Mutational analysis of a nanobody designed against a Micromonospora sigma factor

The starting design was a 124-residue nanobody modelled with all three CDR loops against a largely helical surface of its target, a Sigma-70 family RNA polymerase sigma factor from Micromonospora, or possibly one domain of it. Residues were numbered sequentially along each chain, not by an antibody scheme.

Target sequence: MIRNSSAVARAATHSPEPTPAELEATFAAFCDENFLRVERHLRARCADRNLVDEAVQETFITARAKWAQIRGFDQPLAWVLKTARYKLQGQQSRRNRTNTTMTDLDTVPPEFITQPTDPREADELLVAWLQQLPPRQAEVFVLFLDGWRDLDIAKMLGLAHTTVRAYKQQARQHLQRLAEQAGFNKPTTGRSS

Starting nanobody sequence: EVQLVESGGGLVQPGGSLRLSCAASGRIFSILGLGWYRQAPGKGRELVAGIIRYADETGYADSVKGRFTISRDNAKNTLYLQMNSLRPEDTAVYYCAFSSLFLLDGRLLGPEYWGQGTLVTVSS

In CDR1, Phe29 lay against target Asp32 and Leu36, and Leu32 against target Arg40. In CDR2, Ile52, Ala55 and Glu57 gathered around target Phe144, Arg53 formed a salt bridge with target Glu33, and Tyr54 rested on target Arg37 and Asp146. CDR3 laid Leu101, Phe102, Leu103, Leu104 and Leu109 across a mostly hydrophobic patch that included target Leu126, Trp129, Phe141, Leu145 and Phe184.

All structures and outcomes were computational predictions, and none was confirmed by experiment. Each mutant was made from the best design up to that point, termed the current lead, and compared with it.

The double mutant p.Ser100Gln with p.Leu104Phe ranked lower than the starting design. Ser100 had only grazed target Ala122 and Leu126, whereas Leu104 had packed against target Phe141 and Arg172. The mutant could not be placed reliably on the target. Both new side chains were larger, so crowding was possible at either site.

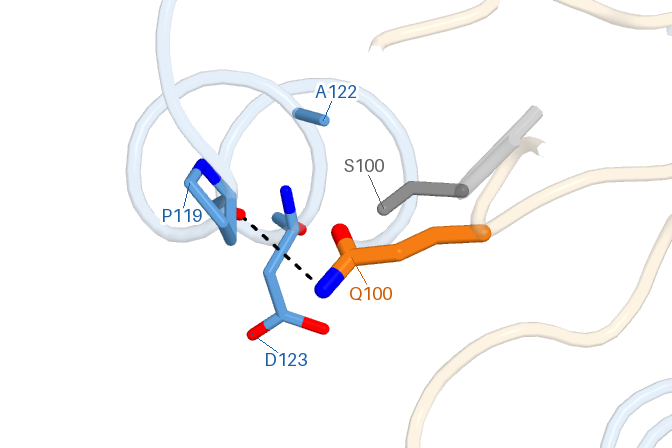
Close-up of p.Ser100Gln, with the old side chain in gray, the new one in orange and target Pro119, Ala122 and Asp123 in blue. In every panel, a dashed line is a polar contact in that particular model; the text counts only contacts that most of the models share.

Combining p.Leu32Ile with p.Leu103Asp decreased predicted affinity. The two nanobody leucines had contacted target Arg40 and Gln176, respectively, and no dependable pose remained. Placing a charge at the edge of a hydrophobic patch may have been costly, although the altered branching at position 32 could also have contributed.

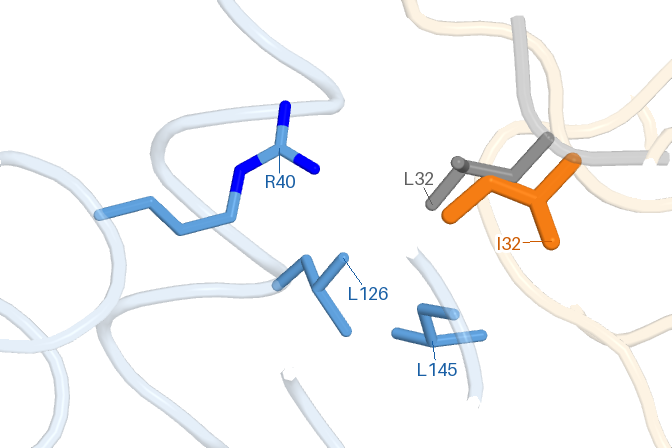
The p.Leu32Ile site with target Arg40, Leu126 and Leu145.

On its own, p.Tyr54Ser ranked lower. The tyrosine had lain against target Arg37 and Asp146, and the serine mutant had no well-defined binding mode. Serine retained a hydroxyl but lacked the ring, suggesting that the reach and flat surface of tyrosine mattered here.

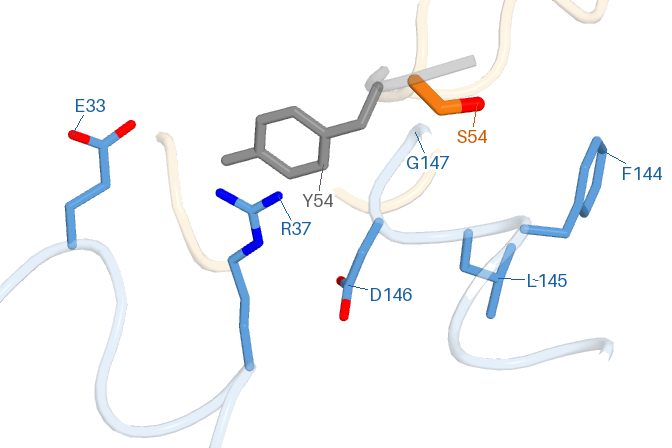
The p.Tyr54Ser mutant laid onto the earlier pose, near target Glu33, Arg37 and Asp146.

With p.Phe29His and p.Gly110His, predicted affinity was essentially unchanged. His29 kept the contacts of phenylalanine with target Asp32 and Leu36 and added Glu33. Gly110 had made a backbone hydrogen bond to target Gln115, whereas His110 bonded to the backbone of target Pro116 and packed against that residue and Phe184. The pose shifted, and the new contacts brought no net benefit, so the starting design remained the current lead.

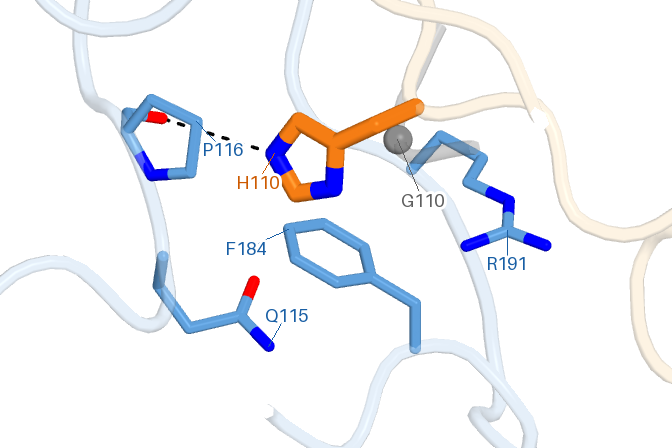
Position 110 in p.Gly110His, alongside target Gln115, Pro116 and Phe184.

The mutation p.Arg107Ile increased predicted affinity greatly. Arg107 had scarcely reached target Asn185, but Ile107 packed against target Lys186. Elsewhere in CDR3, Phe102 gained contacts with target Leu126 and Leu175, and Leu104 also reached Leu175. Removing a positive charge near a target lysine, while supplying a nonpolar surface for its aliphatic stem, may have let the loop settle more closely. This mutant became the current lead.

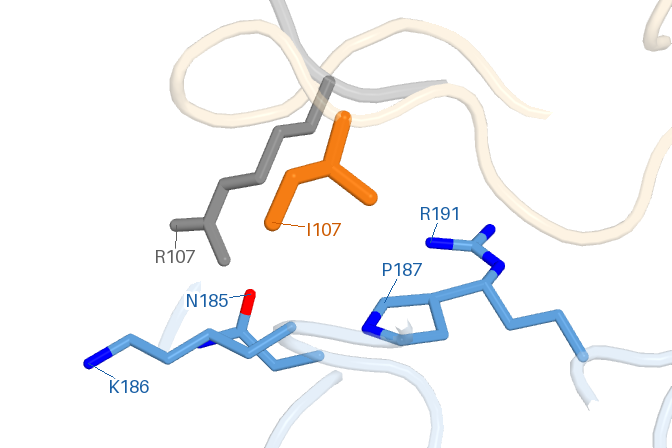
Close-up of p.Arg107Ile beside target Asn185, Lys186, Pro187 and Arg191.

Against this lead, p.Arg53Tyr ranked far lower. Arg53 had been paired with target Glu33, and without it the complex could not be modelled with confidence. A neutral tyrosine could not form a salt bridge, which suggested that this charge pair helped anchor CDR2.

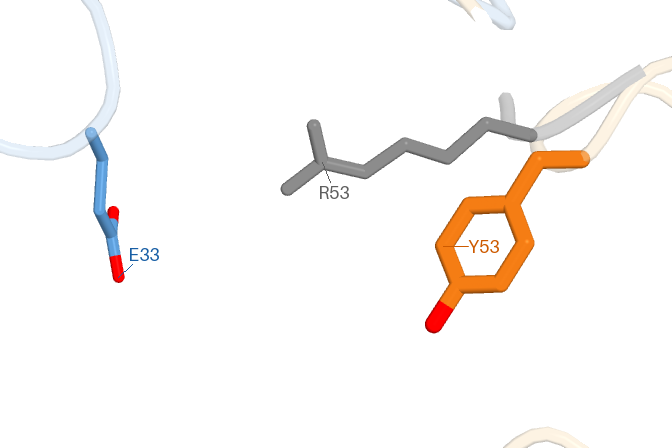
The p.Arg53Tyr site opposite target Glu33.

Introducing p.Asp105Trp together with p.Leu108Gln caused a large decrease in predicted affinity. In the current lead, Asp105 was hydrogen-bonded to target Gln176, while Leu108 had no persistent target contact. No reliable pose emerged. Exchanging a small hydrogen-bond acceptor for a bulky indole was a plausible cause, but Leu108 might also have supported the loop from within.

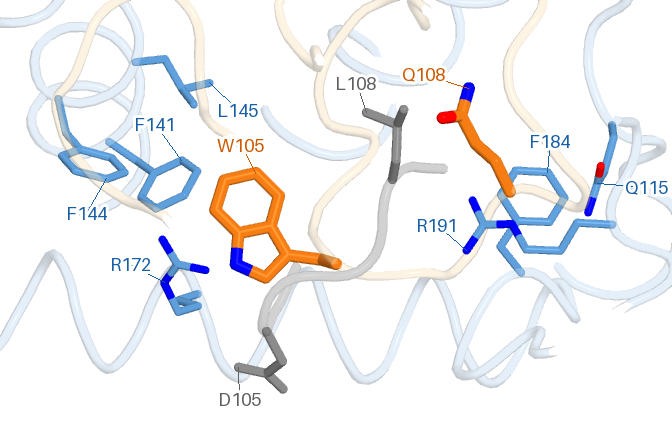
The p.Asp105Trp and p.Leu108Gln mutant laid onto the earlier pose, with target residues including Phe141, Arg172 and Phe184.

The pair p.Glu57Gln and p.Asp105Glu ranked far lower. In the current lead, Glu57 both lay against target Phe144 and formed a salt bridge with target Arg172. Glutamine removed that charge, while glutamate lengthened the side chain that had bonded to target Gln176. Although both mutations were conservative, the mutant's placement became uncertain, and their effects could not be separated.

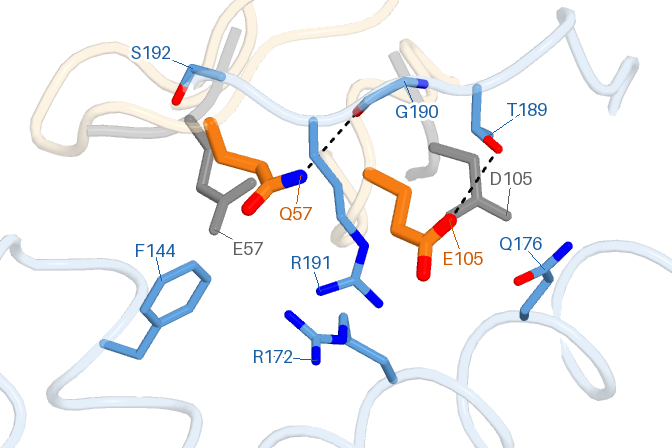
The p.Glu57Gln and p.Asp105Glu sites with target Phe144, Arg172 and Gln176.

Predicted affinity decreased sharply with p.Gly110Trp. The glycine had only brushed target Gln115 and Arg191. Tryptophan packed against target Gln115 and Phe184, but the pose moved and nanobody Phe102 lost target Leu126, Phe141 and Leu175. The pose had also moved in the earlier His110 mutant, though without a penalty. The larger indole apparently gained peripheral contacts at the expense of central ones.

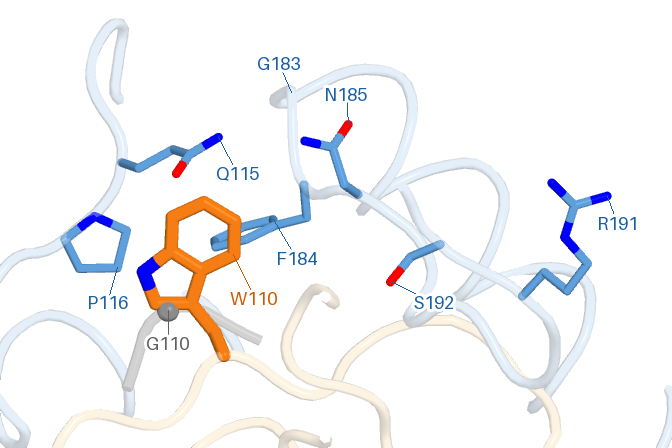
Close-up of p.Gly110Trp among target Gln115, Pro116, Phe184 and Arg191.

A mutant carrying p.Tyr54Thr and p.Ala55Asn ranked far lower. Tyr54 had been hydrogen-bonded to target Glu33 as well as resting on Arg37 and Asp146, and Ala55 had touched target Phe144. The mutant gave no trustworthy pose. As with serine, a short hydroxyl side chain probably could not stand in for tyrosine, though the larger, polar Asn55 may have added to the loss.

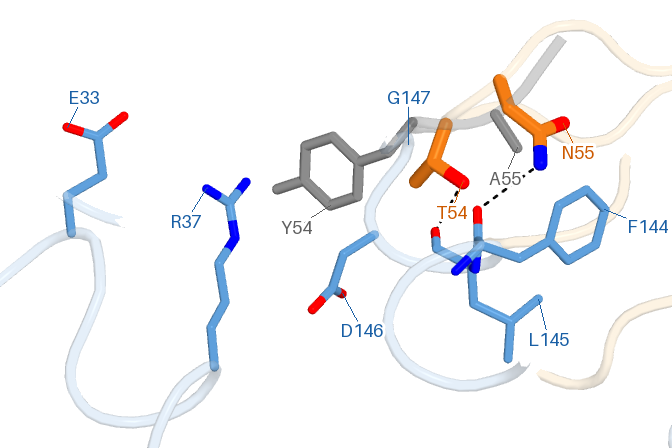
The p.Tyr54Thr and p.Ala55Asn sites facing target Glu33, Arg37, Phe144 and Asp146.

When p.Glu57Ala was combined with p.Leu108Pro, predicted affinity decreased steeply. Alanine could neither pair with target Arg172 nor offer as much surface to target Phe144, and the binding mode was left unresolved. Leu108 had no stable contact to lose, but proline could have distorted the CDR3 backbone.

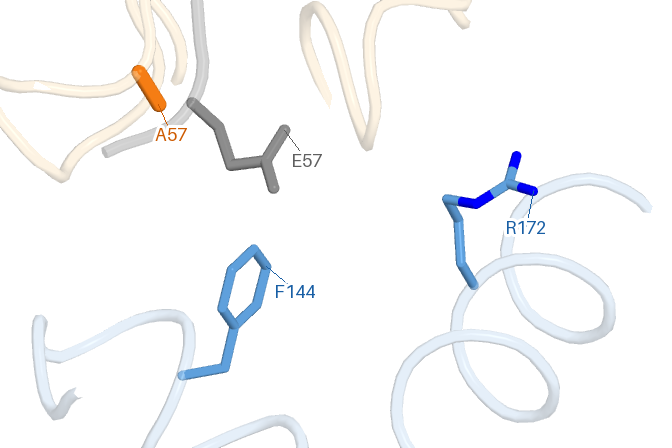
Position 57 in p.Glu57Ala, with target Phe144 and Arg172.

The combination of p.Glu57Leu and p.Leu108Gly ranked far lower. Leucine offered nonpolar bulk for target Phe144 but no charge for target Arg172, and again no pose was dependable. All three replacements of Glu57 had removed the acid, consistent with a role for its salt bridge. Each had a partner mutation, however, and here glycine might have loosened CDR3.

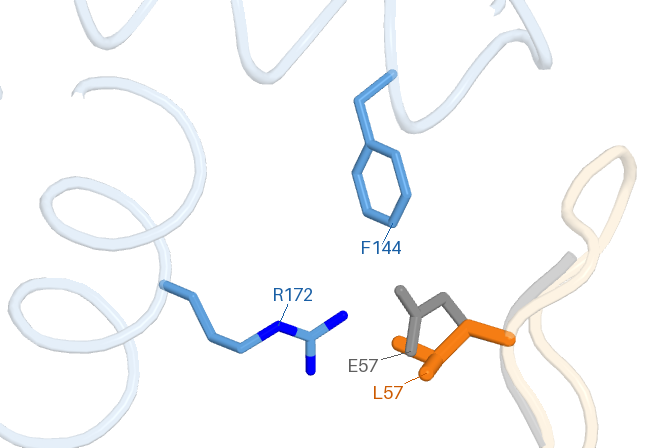
The p.Glu57Leu site laid onto the earlier pose, next to target Phe144 and Arg172.

The mutation p.Leu101Ile produced a large decrease in predicted affinity. Leu101 had nestled among target Ala122, Leu126 and Phe184, whereas the isoleucine mutant could not be docked with any certainty. Because the two residues are isomers of similar hydrophobicity, the site appeared sensitive to shape, with branching next to the backbone poorly accommodated.

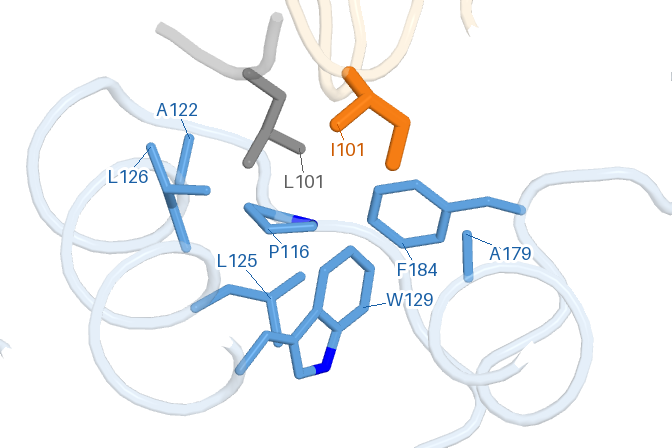
Close-up of p.Leu101Ile surrounded by target Ala122, Leu126, Trp129 and Phe184.

Together, p.Asp105Ser and p.Ile107Trp ranked far lower. The original residues had provided the hydrogen bond to target Gln176 and the packing against target Lys186, and the mutant lacked a convincing pose. Serine may have been too short, or tryptophan too large. Asp105 had now been replaced in three much lower-ranking mutants, but never alone.

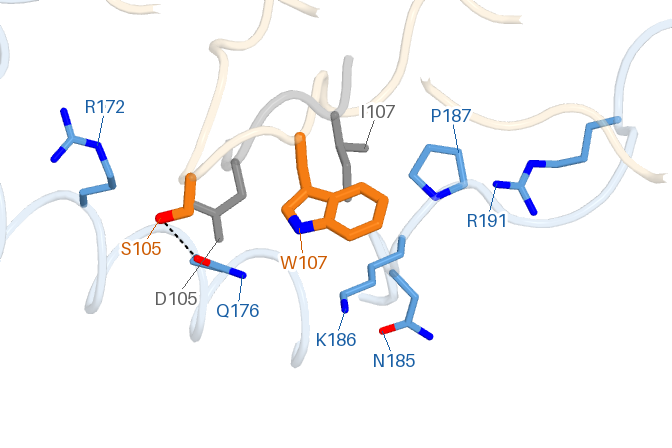
The p.Asp105Ser and p.Ile107Trp sites with target Arg172, Gln176 and Lys186.

Pairing p.Phe29Ser with p.Phe102Pro increased predicted affinity. Phe29 had rested on target Asp32, while Ser29 only skimmed Asp32 and Glu33. Pro102 kept target Leu126 and Leu145 but gave up the contacts of phenylalanine with Phe141 and Leu175. Meanwhile, nanobody Leu104 gained target Phe141 and Leu109 gained target Trp129. Proline may have stiffened CDR3 and made room for these leucines, although neither mutation was tested separately. Both were carried into the new current lead.

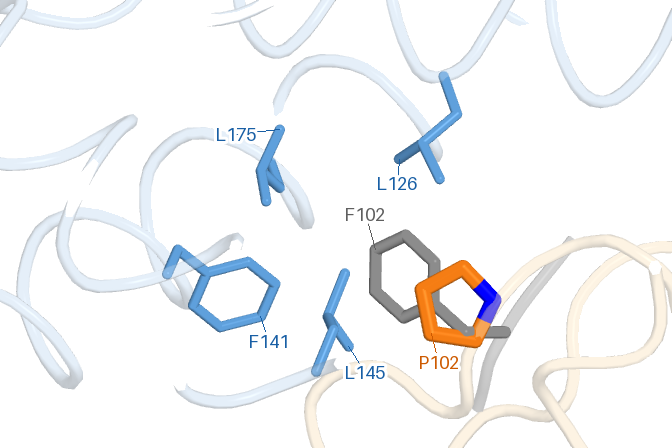
Close-up of p.Phe102Pro against target Leu126, Phe141, Leu145 and Leu175.

Relative to that lead, p.Pro102Ala with p.Tyr113Lys ranked far lower. Pro102 had contacted target Leu126 and Leu145, and Tyr113 had lain against target Pro119. Neither replacement held a lasting contact, and the pose shifted. Losing the nonpolar surface of either ring, or the backbone restraint of proline, could have accounted for the result.

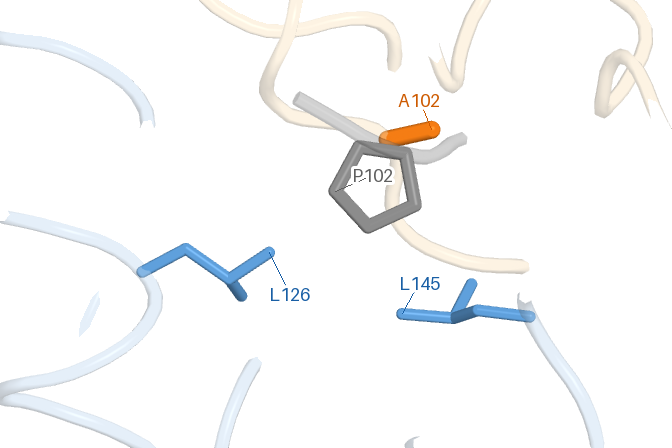
The p.Pro102Ala site with target Leu126 and Leu145.

The charge reversal p.Arg27Glu decreased predicted affinity. Arg27 had made only marginal contact with target Asp32, and Glu27 made no consistent contact at all. The losses extended further, as nanobody Leu32 left target Arg40 and both Arg53 and Tyr54 lost their bonds to target Glu33. Repulsion from the acidic target pair Asp32 and Glu33 may have loosened this side of the interface.

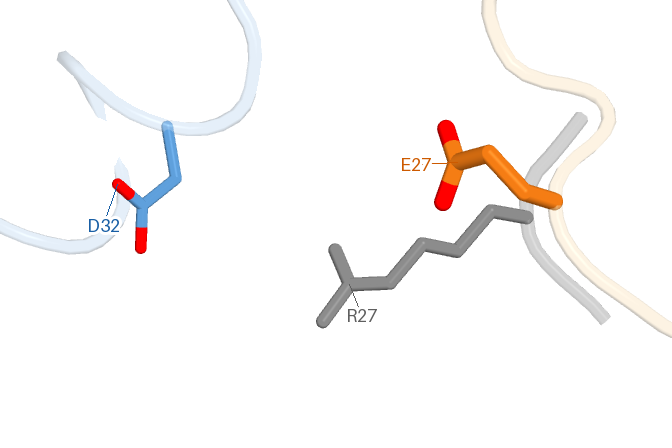
Position 27 in p.Arg27Glu, near target Asp32.

With p.Leu101Gln, the design ranked far lower. In place of the leucine's packing against target Ala122, Leu126 and Phe184, glutamine retained Leu126 and formed a hydrogen bond to the Ala122 backbone. Nanobody Leu104, Asp105 and Leu109 also lost target Leu175, Gln176 and Ala179, respectively. Taken with the isoleucine result, this suggested that the site needed both the shape and the nonpolar character of leucine.

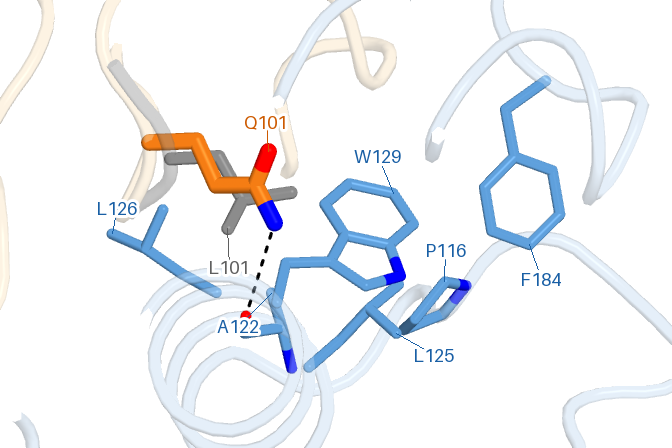
Close-up of p.Leu101Gln with target Ala122, Leu126, Trp129 and Phe184.

The best design overall therefore carried p.Phe29Ser, p.Phe102Pro and p.Arg107Ile. It ranked far higher than the starting design, and its interface was predicted with moderate confidence.

Final nanobody sequence: EVQLVESGGGLVQPGGSLRLSCAASGRISSILGLGWYRQAPGKGRELVAGIIRYADETGYADSVKGRFTISRDNAKNTLYLQMNSLRPEDTAVYYCAFSSLPLLDGILLGPEYWGQGTLVTVSS

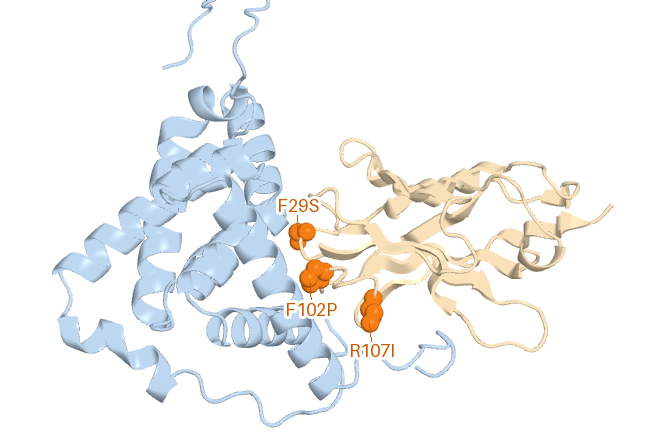
The whole final complex, with the target in pale blue, the nanobody in pale orange and side chains differing from the start as orange spheres.

The predictions favored a closely fitted, nonpolar CDR3 on the target's hydrophobic patch. Leucine at position 101, against target Ala122, Leu126 and Phe184, had the clearest support. Around it, Pro102 covered target Leu126 and Leu145, Leu104 met Phe141 and Leu175, Leu109 met Trp129, Ala179 and Phe184, and Tyr113 lay on Pro119. At position 107, isoleucine was strongly preferred to arginine.

Beside this patch, the predictions favored complementary charge, with nanobody Arg53 paired to target Glu33 and Tyr54 spanning target Glu33, Arg37 and Asp146. Keeping Glu57 for target Arg172 and Phe144, Asp105 for target Gln176, and Leu108 also seemed prudent, although that evidence came only from double mutants. Position 29 did not appear to need an aromatic ring. The changes disfavored on their own were an acid at position 27, tyrosine at 53, serine at 54, isoleucine or glutamine at 101, and tryptophan at 110, where added contacts at the edge came with lost packing at the center.